Biochemist: A tyrosine near the target's C-terminus lies against both helices of this 80-residue minibinder. The target is an REase AHJR-like domain-containing protein from Burkholderiales.

Target sequence: MNTPSNRTEYDAQVQQLKKKFESDGYEVIIDPQSPELPFELPDYSPDLVVKKPDGGGFIVEVKTTHTRTSAERYQSIANIVRQNHGWRFLLVTIDDLNIPAFAENIIGWDELEEKLKTTRSLIDSNHAEAAVLYLWSIFEAAMRKLAITEAMPIERLPAVKMLNQLYTVGYISVDEFSTVKTFLNMRNGITHGFGTSPDGPLLESFFRIVSALIAEWKVYSSEPSLDASC

Starting binder: SKKALKKLQNIAKQALKELIEAFRKAEVKYDELEEKEENGELTDEDEEEMKYYKNIMRALQKAIAAVRKILRAVIALLNQ

A model of the two together, with the target as the first chain:
């Protein structure tokens, strides 16, 4: 719930979001009333409803610095929205104006696995810096894909915040987390020009971790209909 | 056999979903008690409940790790 002291900032953000979604081909309804909702949302009024031309879309909540809604409530809303085919819940912070292009589907697990083959080629061809940068982007996309699959409304958080929450819940083990943090430090050193040289063994270790995580997380996404057999 | 491995994969996947859900529920309860503590409203009974949920969360993390090891082994065998 936004307070009057935040109103001008909130209105500006909502209009900016509307403009951005509309430029991507979506229909946007600001502050929708009950008849404008695509399905029942008990005791909740979203900030925007964003409709895709083909059906589906986004239920959007704009979080302000004064928002007091618990993580449990956002998870509950996300679970309700997930029950409606083609719909996702988005939690957008007022300070985060970089909205991903939601007209494009989130990368699929098979495409991520193809990108891992490219990463292997870069490593084997001694293009280690390119491999470091590319592998991190693959990992970040994998975390975002998992968050969406598991209906955790964290896919728009910075990569480190996503990492921390996935680790806390148990999707990433303590040993994996340690290696990921070490790899990130190396990647940041390379990116920021501190003369950091790629650590080959660390790159191999992180490659194995990302490969294993994607293979495992892909299973979480697979169809549950086989669970109906005794 | 491959059919038996896929059944085990589904069993492990379902167990993991249940463990993660249990962890999320325990975390919610623990966070509620932390808020009471910050507000100076924590009773002696609440303090015991905090310890209980902290221990449950730690145990669930270990169980999740164990099931994930099983799931990874099954995935590796299915990919042979």

Structural biologist: That is Y220, touched by binder K13, L16 and L71. Nearby, binder I20 and F23 cover the target's T168, V169 and Y171, while binder R68 and R72 pair with its E176 and E216. None of these binders has been made or tested; structures and outcomes alike are computed.

Biochemist: Does F23D loosen the binder's hold on the target?

Structural biologist: Yes, the predicted hold is far weaker. F23 rests against target T168 and V169, whereas the aspartate variant cannot be placed reliably. Losing the ring and putting a charge beside valine probably both hurt. We keep the starting design.

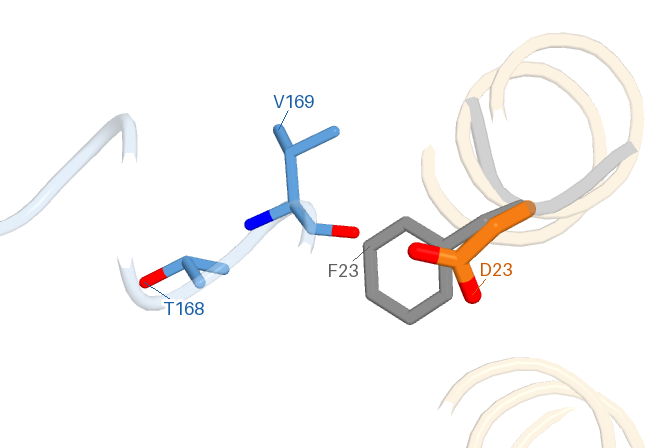
F23D laid onto the earlier pose beside target T168 and V169, with the old side chain gray, the new one orange and target residues blue. Throughout, dashed lines are the polar contacts of just the one model drawn; some don't hold up in repeat predictions, and the text doesn't count them.

Biochemist: Does L16F push affinity up or down?

Structural biologist: Up, in the prediction. Leucine touches only target Y220, while phenylalanine also reaches Y171, suggesting that a broad ring suits this pair of tyrosines. Binder K17 gains a salt bridge to target E150 and a hydrogen bond to the Y220 backbone, though binder K13 loses one to S222. This becomes the working design.

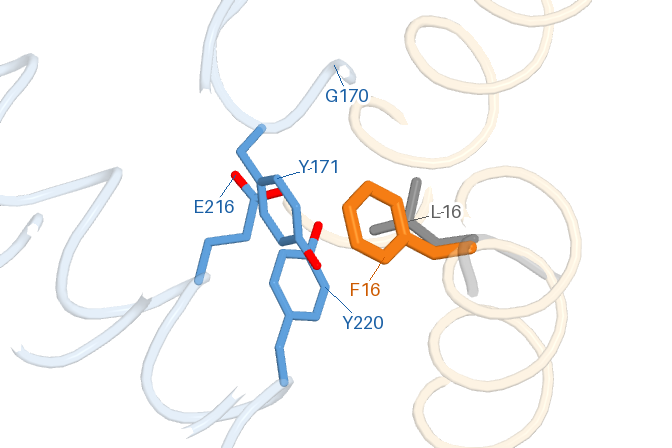
L16F with target G170, Y171, E216 and Y220.

Biochemist: Do F16L, E38D and N39M together sacrifice binding strength?

Structural biologist: Yes, predicted strength falls. Leucine gives up target Y171, and binder K17 loses E150 and Y220. Positions 38 and 39 make no lasting contact before or after, so the reversal at 16 is the likeliest cause, though it isn't isolated. F16 stays.

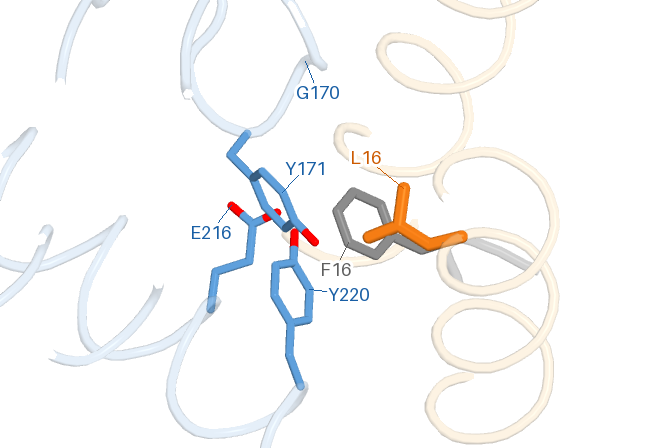
F16L with target G170, Y171, E216 and Y220.

Biochemist: Is a design with F16Q, E35P and R72E going to bind worse?

Structural biologist: Yes, far worse as modelled, and in a different pose. Glutamine loses both target tyrosines. Binder position 72 loses its salt bridges, and its new glutamate sits near the like-charged target E150. Position 35 stays off the interface, but proline could disrupt its helix. Any of these may contribute, and none is kept.

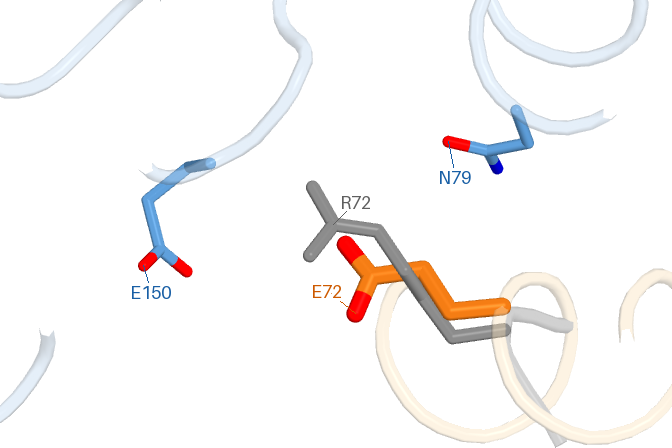
R72E with target N79 and E150, the old binder laid onto the new pose.

Biochemist: Does F16E alone reduce the hold?

Structural biologist: Yes, the computed hold drops sharply. The pose changes, and glutamate finds no stable partner in place of target Y171 and Y220. Burying a charge against those rings is probably too costly, so phenylalanine remains.

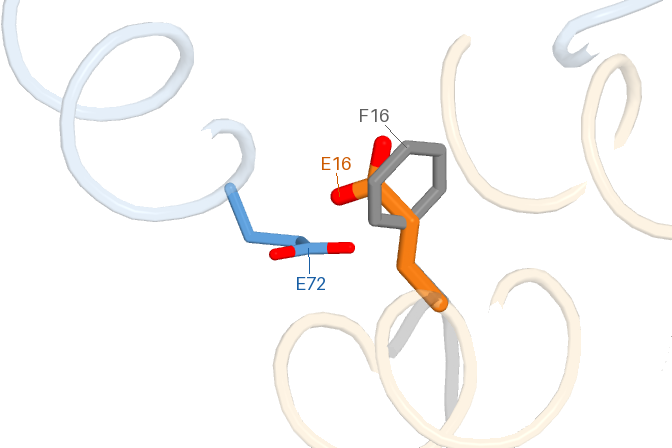
F16E with target E72, the old binder laid onto the new pose.

Biochemist: Which way does N10D move affinity?

Structural biologist: Neither way, it seems from the prediction. Asparagine has no regular partner, and aspartate only grazes target P224 and S225. The working design is unchanged.

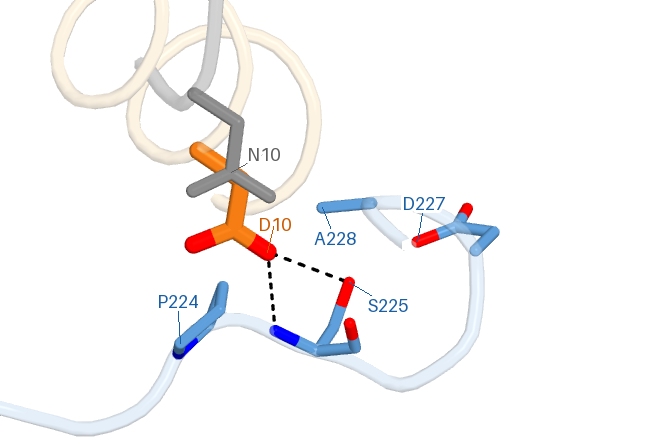
N10D with target P224, S225, D227 and A228.

Biochemist: Does N10M cost any strength?

Structural biologist: No, predicted strength is about the same. Methionine does settle against target P224, but this peripheral contact apparently adds little. N10 stays.

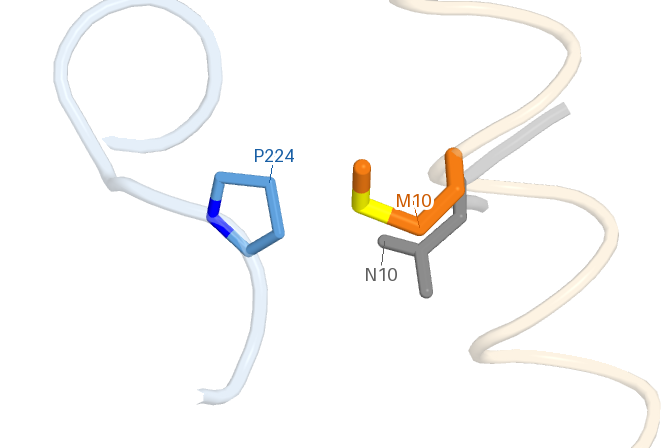
N10M with target P224.

Biochemist: Will N10L, E35A and L71F together bind worse?

Structural biologist: Yes, worse in the model. L10 just brushes target P224, and position 35 still has no partner. Binder F71 adds target V219 to leucine's contacts with E216 and Y220, but binder I75 loses V219. The ring may crowd its neighbour, though the three mutations aren't separated. We take none forward.

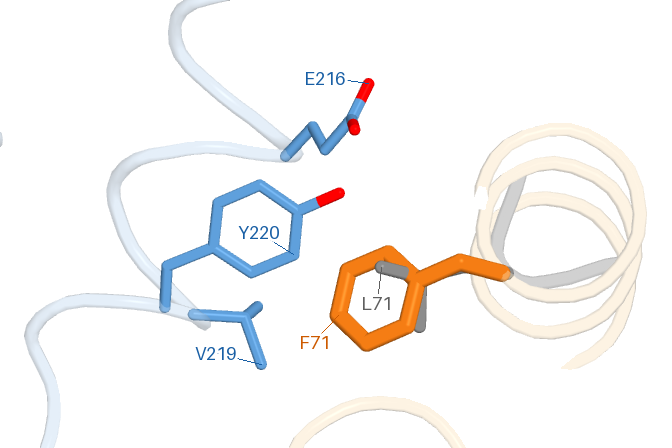
L71F with target E216, V219 and Y220.

Biochemist: Does K13I weaken the hold?

Structural biologist: No, the predicted hold is essentially unaffected. Isoleucine loses lysine's hydrogen bonds to the target backbone at V219 and S222 but still lies against V219 and Y220, and binder L71 picks up V219. Packing may make up for the lost bonds. The working design keeps K13.

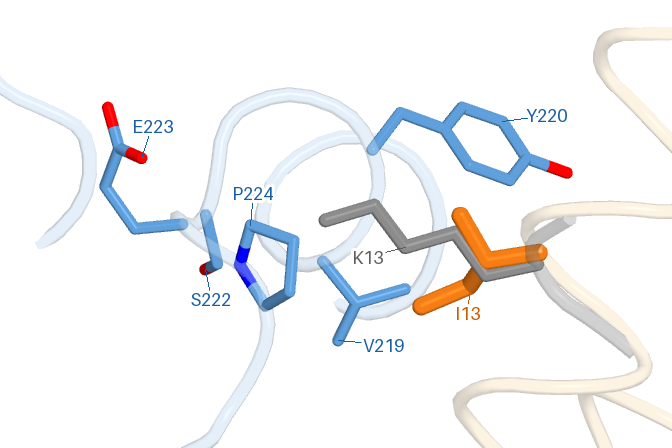
K13I with target V219, Y220 and S222.

Biochemist: Does E27K send affinity up or down?

Structural biologist: Predicted affinity goes up. Glutamate hardly reaches target T168, whereas lysine lies against T168 and forms a salt bridge with target E72. A positive charge plausibly suits that acidic neighbour better. K27 joins the working design.

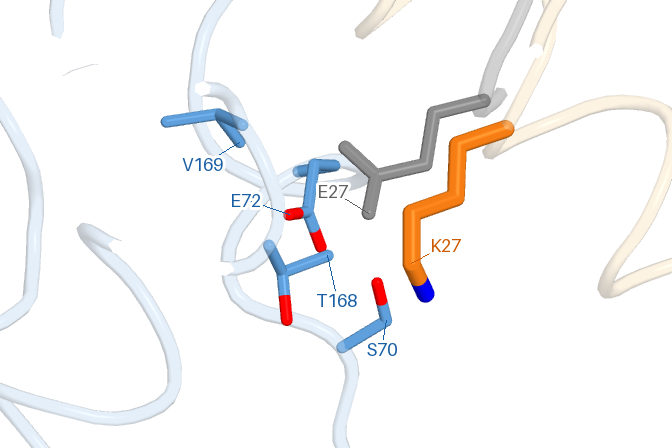
E27K with target S70, E72, T168 and V169.

Biochemist: Do I20F, R24V and R68Y give up binding strength?

Structural biologist: Yes, a great deal by prediction. Beforehand, binder I20 covers target V169 through Y171, binder R24 hydrogen-bonds to target Q75, and binder R68 pairs with target E176 and E216. The variant has no trustworthy placement, so its contacts can't tell us which mutation matters. All three are dropped.

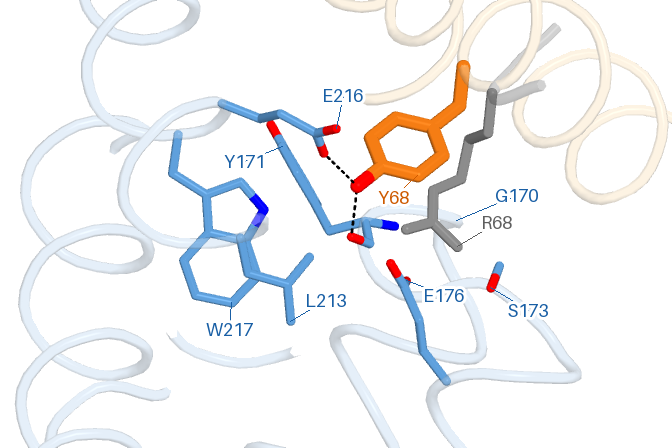
Binder R68Y with target residues including Y171, E176 and E216.

Biochemist: Is the design with E32D, I56K and Q61H going to bind worse?

Structural biologist: No, it is expected to bind better. D32 makes a salt bridge to target R73 that the longer glutamate lacks. H61 hydrogen-bonds to the backbone of target T168, which glutamine only skims in the working design. Position 56 has no persistent contact either way. The credit belongs to the set, and all three carry forward.

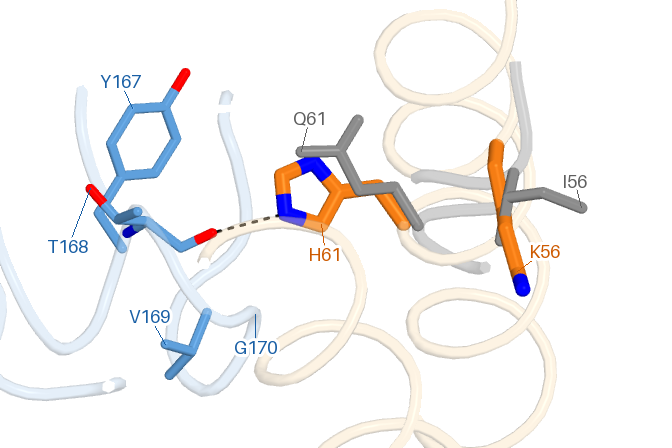
Q61H and I56K with target Y167, T168, V169 and G170.

Biochemist: Does R72Y reduce the binder's hold?

Structural biologist: Yes, the modelled hold is reduced. Tyrosine hydrogen-bonds to target E176 and E216 and leans on A212, but arginine's salt bridges are gone, as are hydrogen bonds from binder K13 and D31. This acidic pair seems to prefer a positive partner, so R72 stays.

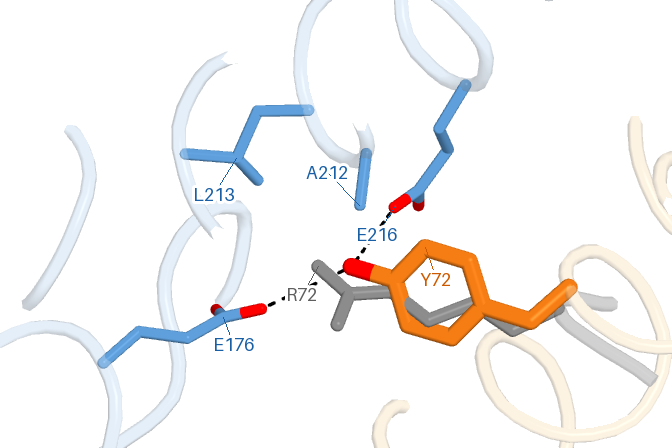
R72Y with target E176, A212, L213 and E216.

Biochemist: Does D32T raise or lower affinity?

Structural biologist: It lowers the computed affinity. Neutral threonine loses the salt bridge to target R73; binder V28 also leaves R73, and binder D31 loses its hydrogen bond to target S70. Aspartate may anchor this stretch of helix, and we retain it.

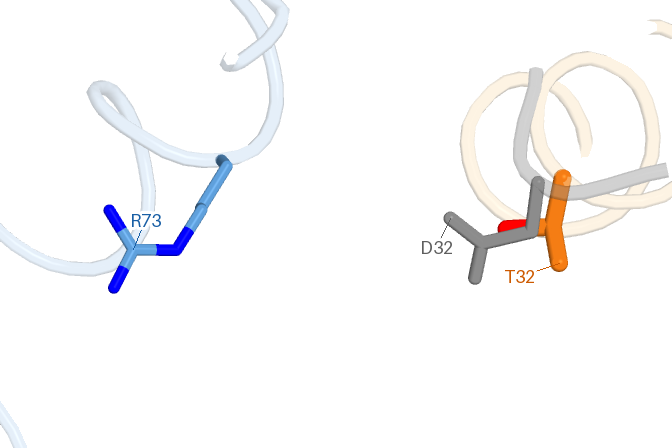
D32T with target R73.

Biochemist: Do F16L, E38D and R72L sacrifice strength?

Structural biologist: Yes, predicted strength declines. L16 misses target Y171, and binder K17 again loses E150. Binder E38 now pairs with the target's R68, a link the shorter aspartate lacks. L72 touches target A212 and E216 but cannot form salt bridges. Each mutation removes something, so none can be singled out, and the working design stands.

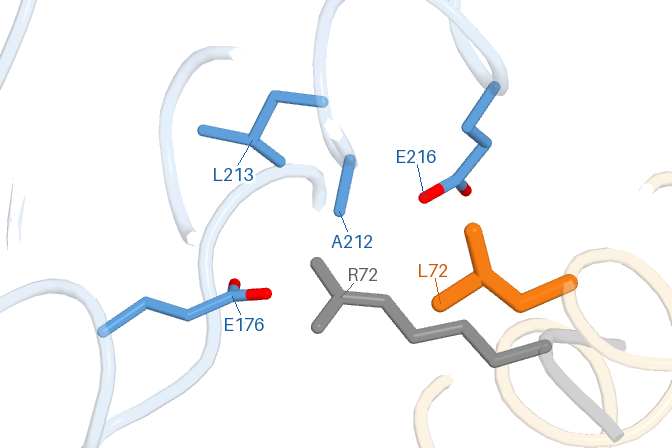
R72L with target E176, A212, L213 and E216.

Biochemist: Which design comes out best overall?

Structural biologist: The one carrying L16F, E27K, E32D, I56K and Q61H. It is predicted to bind far better than the start, with a confidently modelled interface.

Final binder: SKKALKKLQNIAKQAFKELIEAFRKAKVKYDDLEEKEENGELTDEDEEEMKYYKNKMRALHKAIAAVRKILRAVIALLNQ

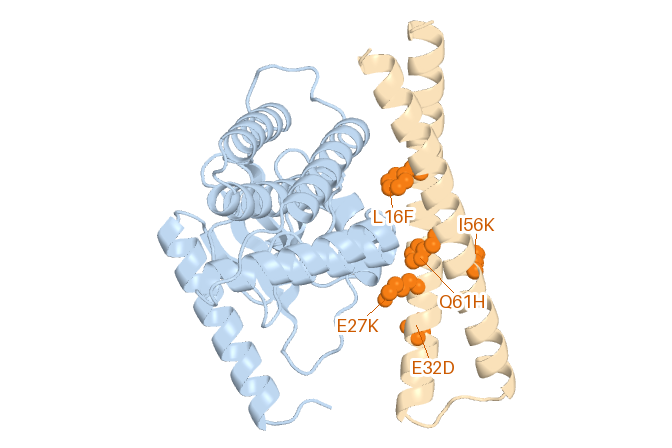
The whole final complex, with the target pale blue, the binder pale orange and side chains that differ from the start as orange spheres.

Biochemist: So what does this target want from a binder?

Structural biologist: The predictions favor a hydrophobic centre, with binder F16 against target Y171 and Y220, I20 and F23 over the target's T168 to Y171, and L71 and I75 along its helix from A215 to Y220.

Around that, they favor complementary charges: binder R68 and R72 at target E176 and E216, K17 at target E150, K27 near target E72, and D32 at target R73. K27 keeps its packing in the final model, though not its salt bridge, and H61's backbone hydrogen bond is supported only as part of a set.

Binder positions 10 and 13 tolerate the single mutations tried. The predictions argue against acids at 16 or 23, against removing the charge at 32 or 72 and, less certainly, against extra bulk at 71.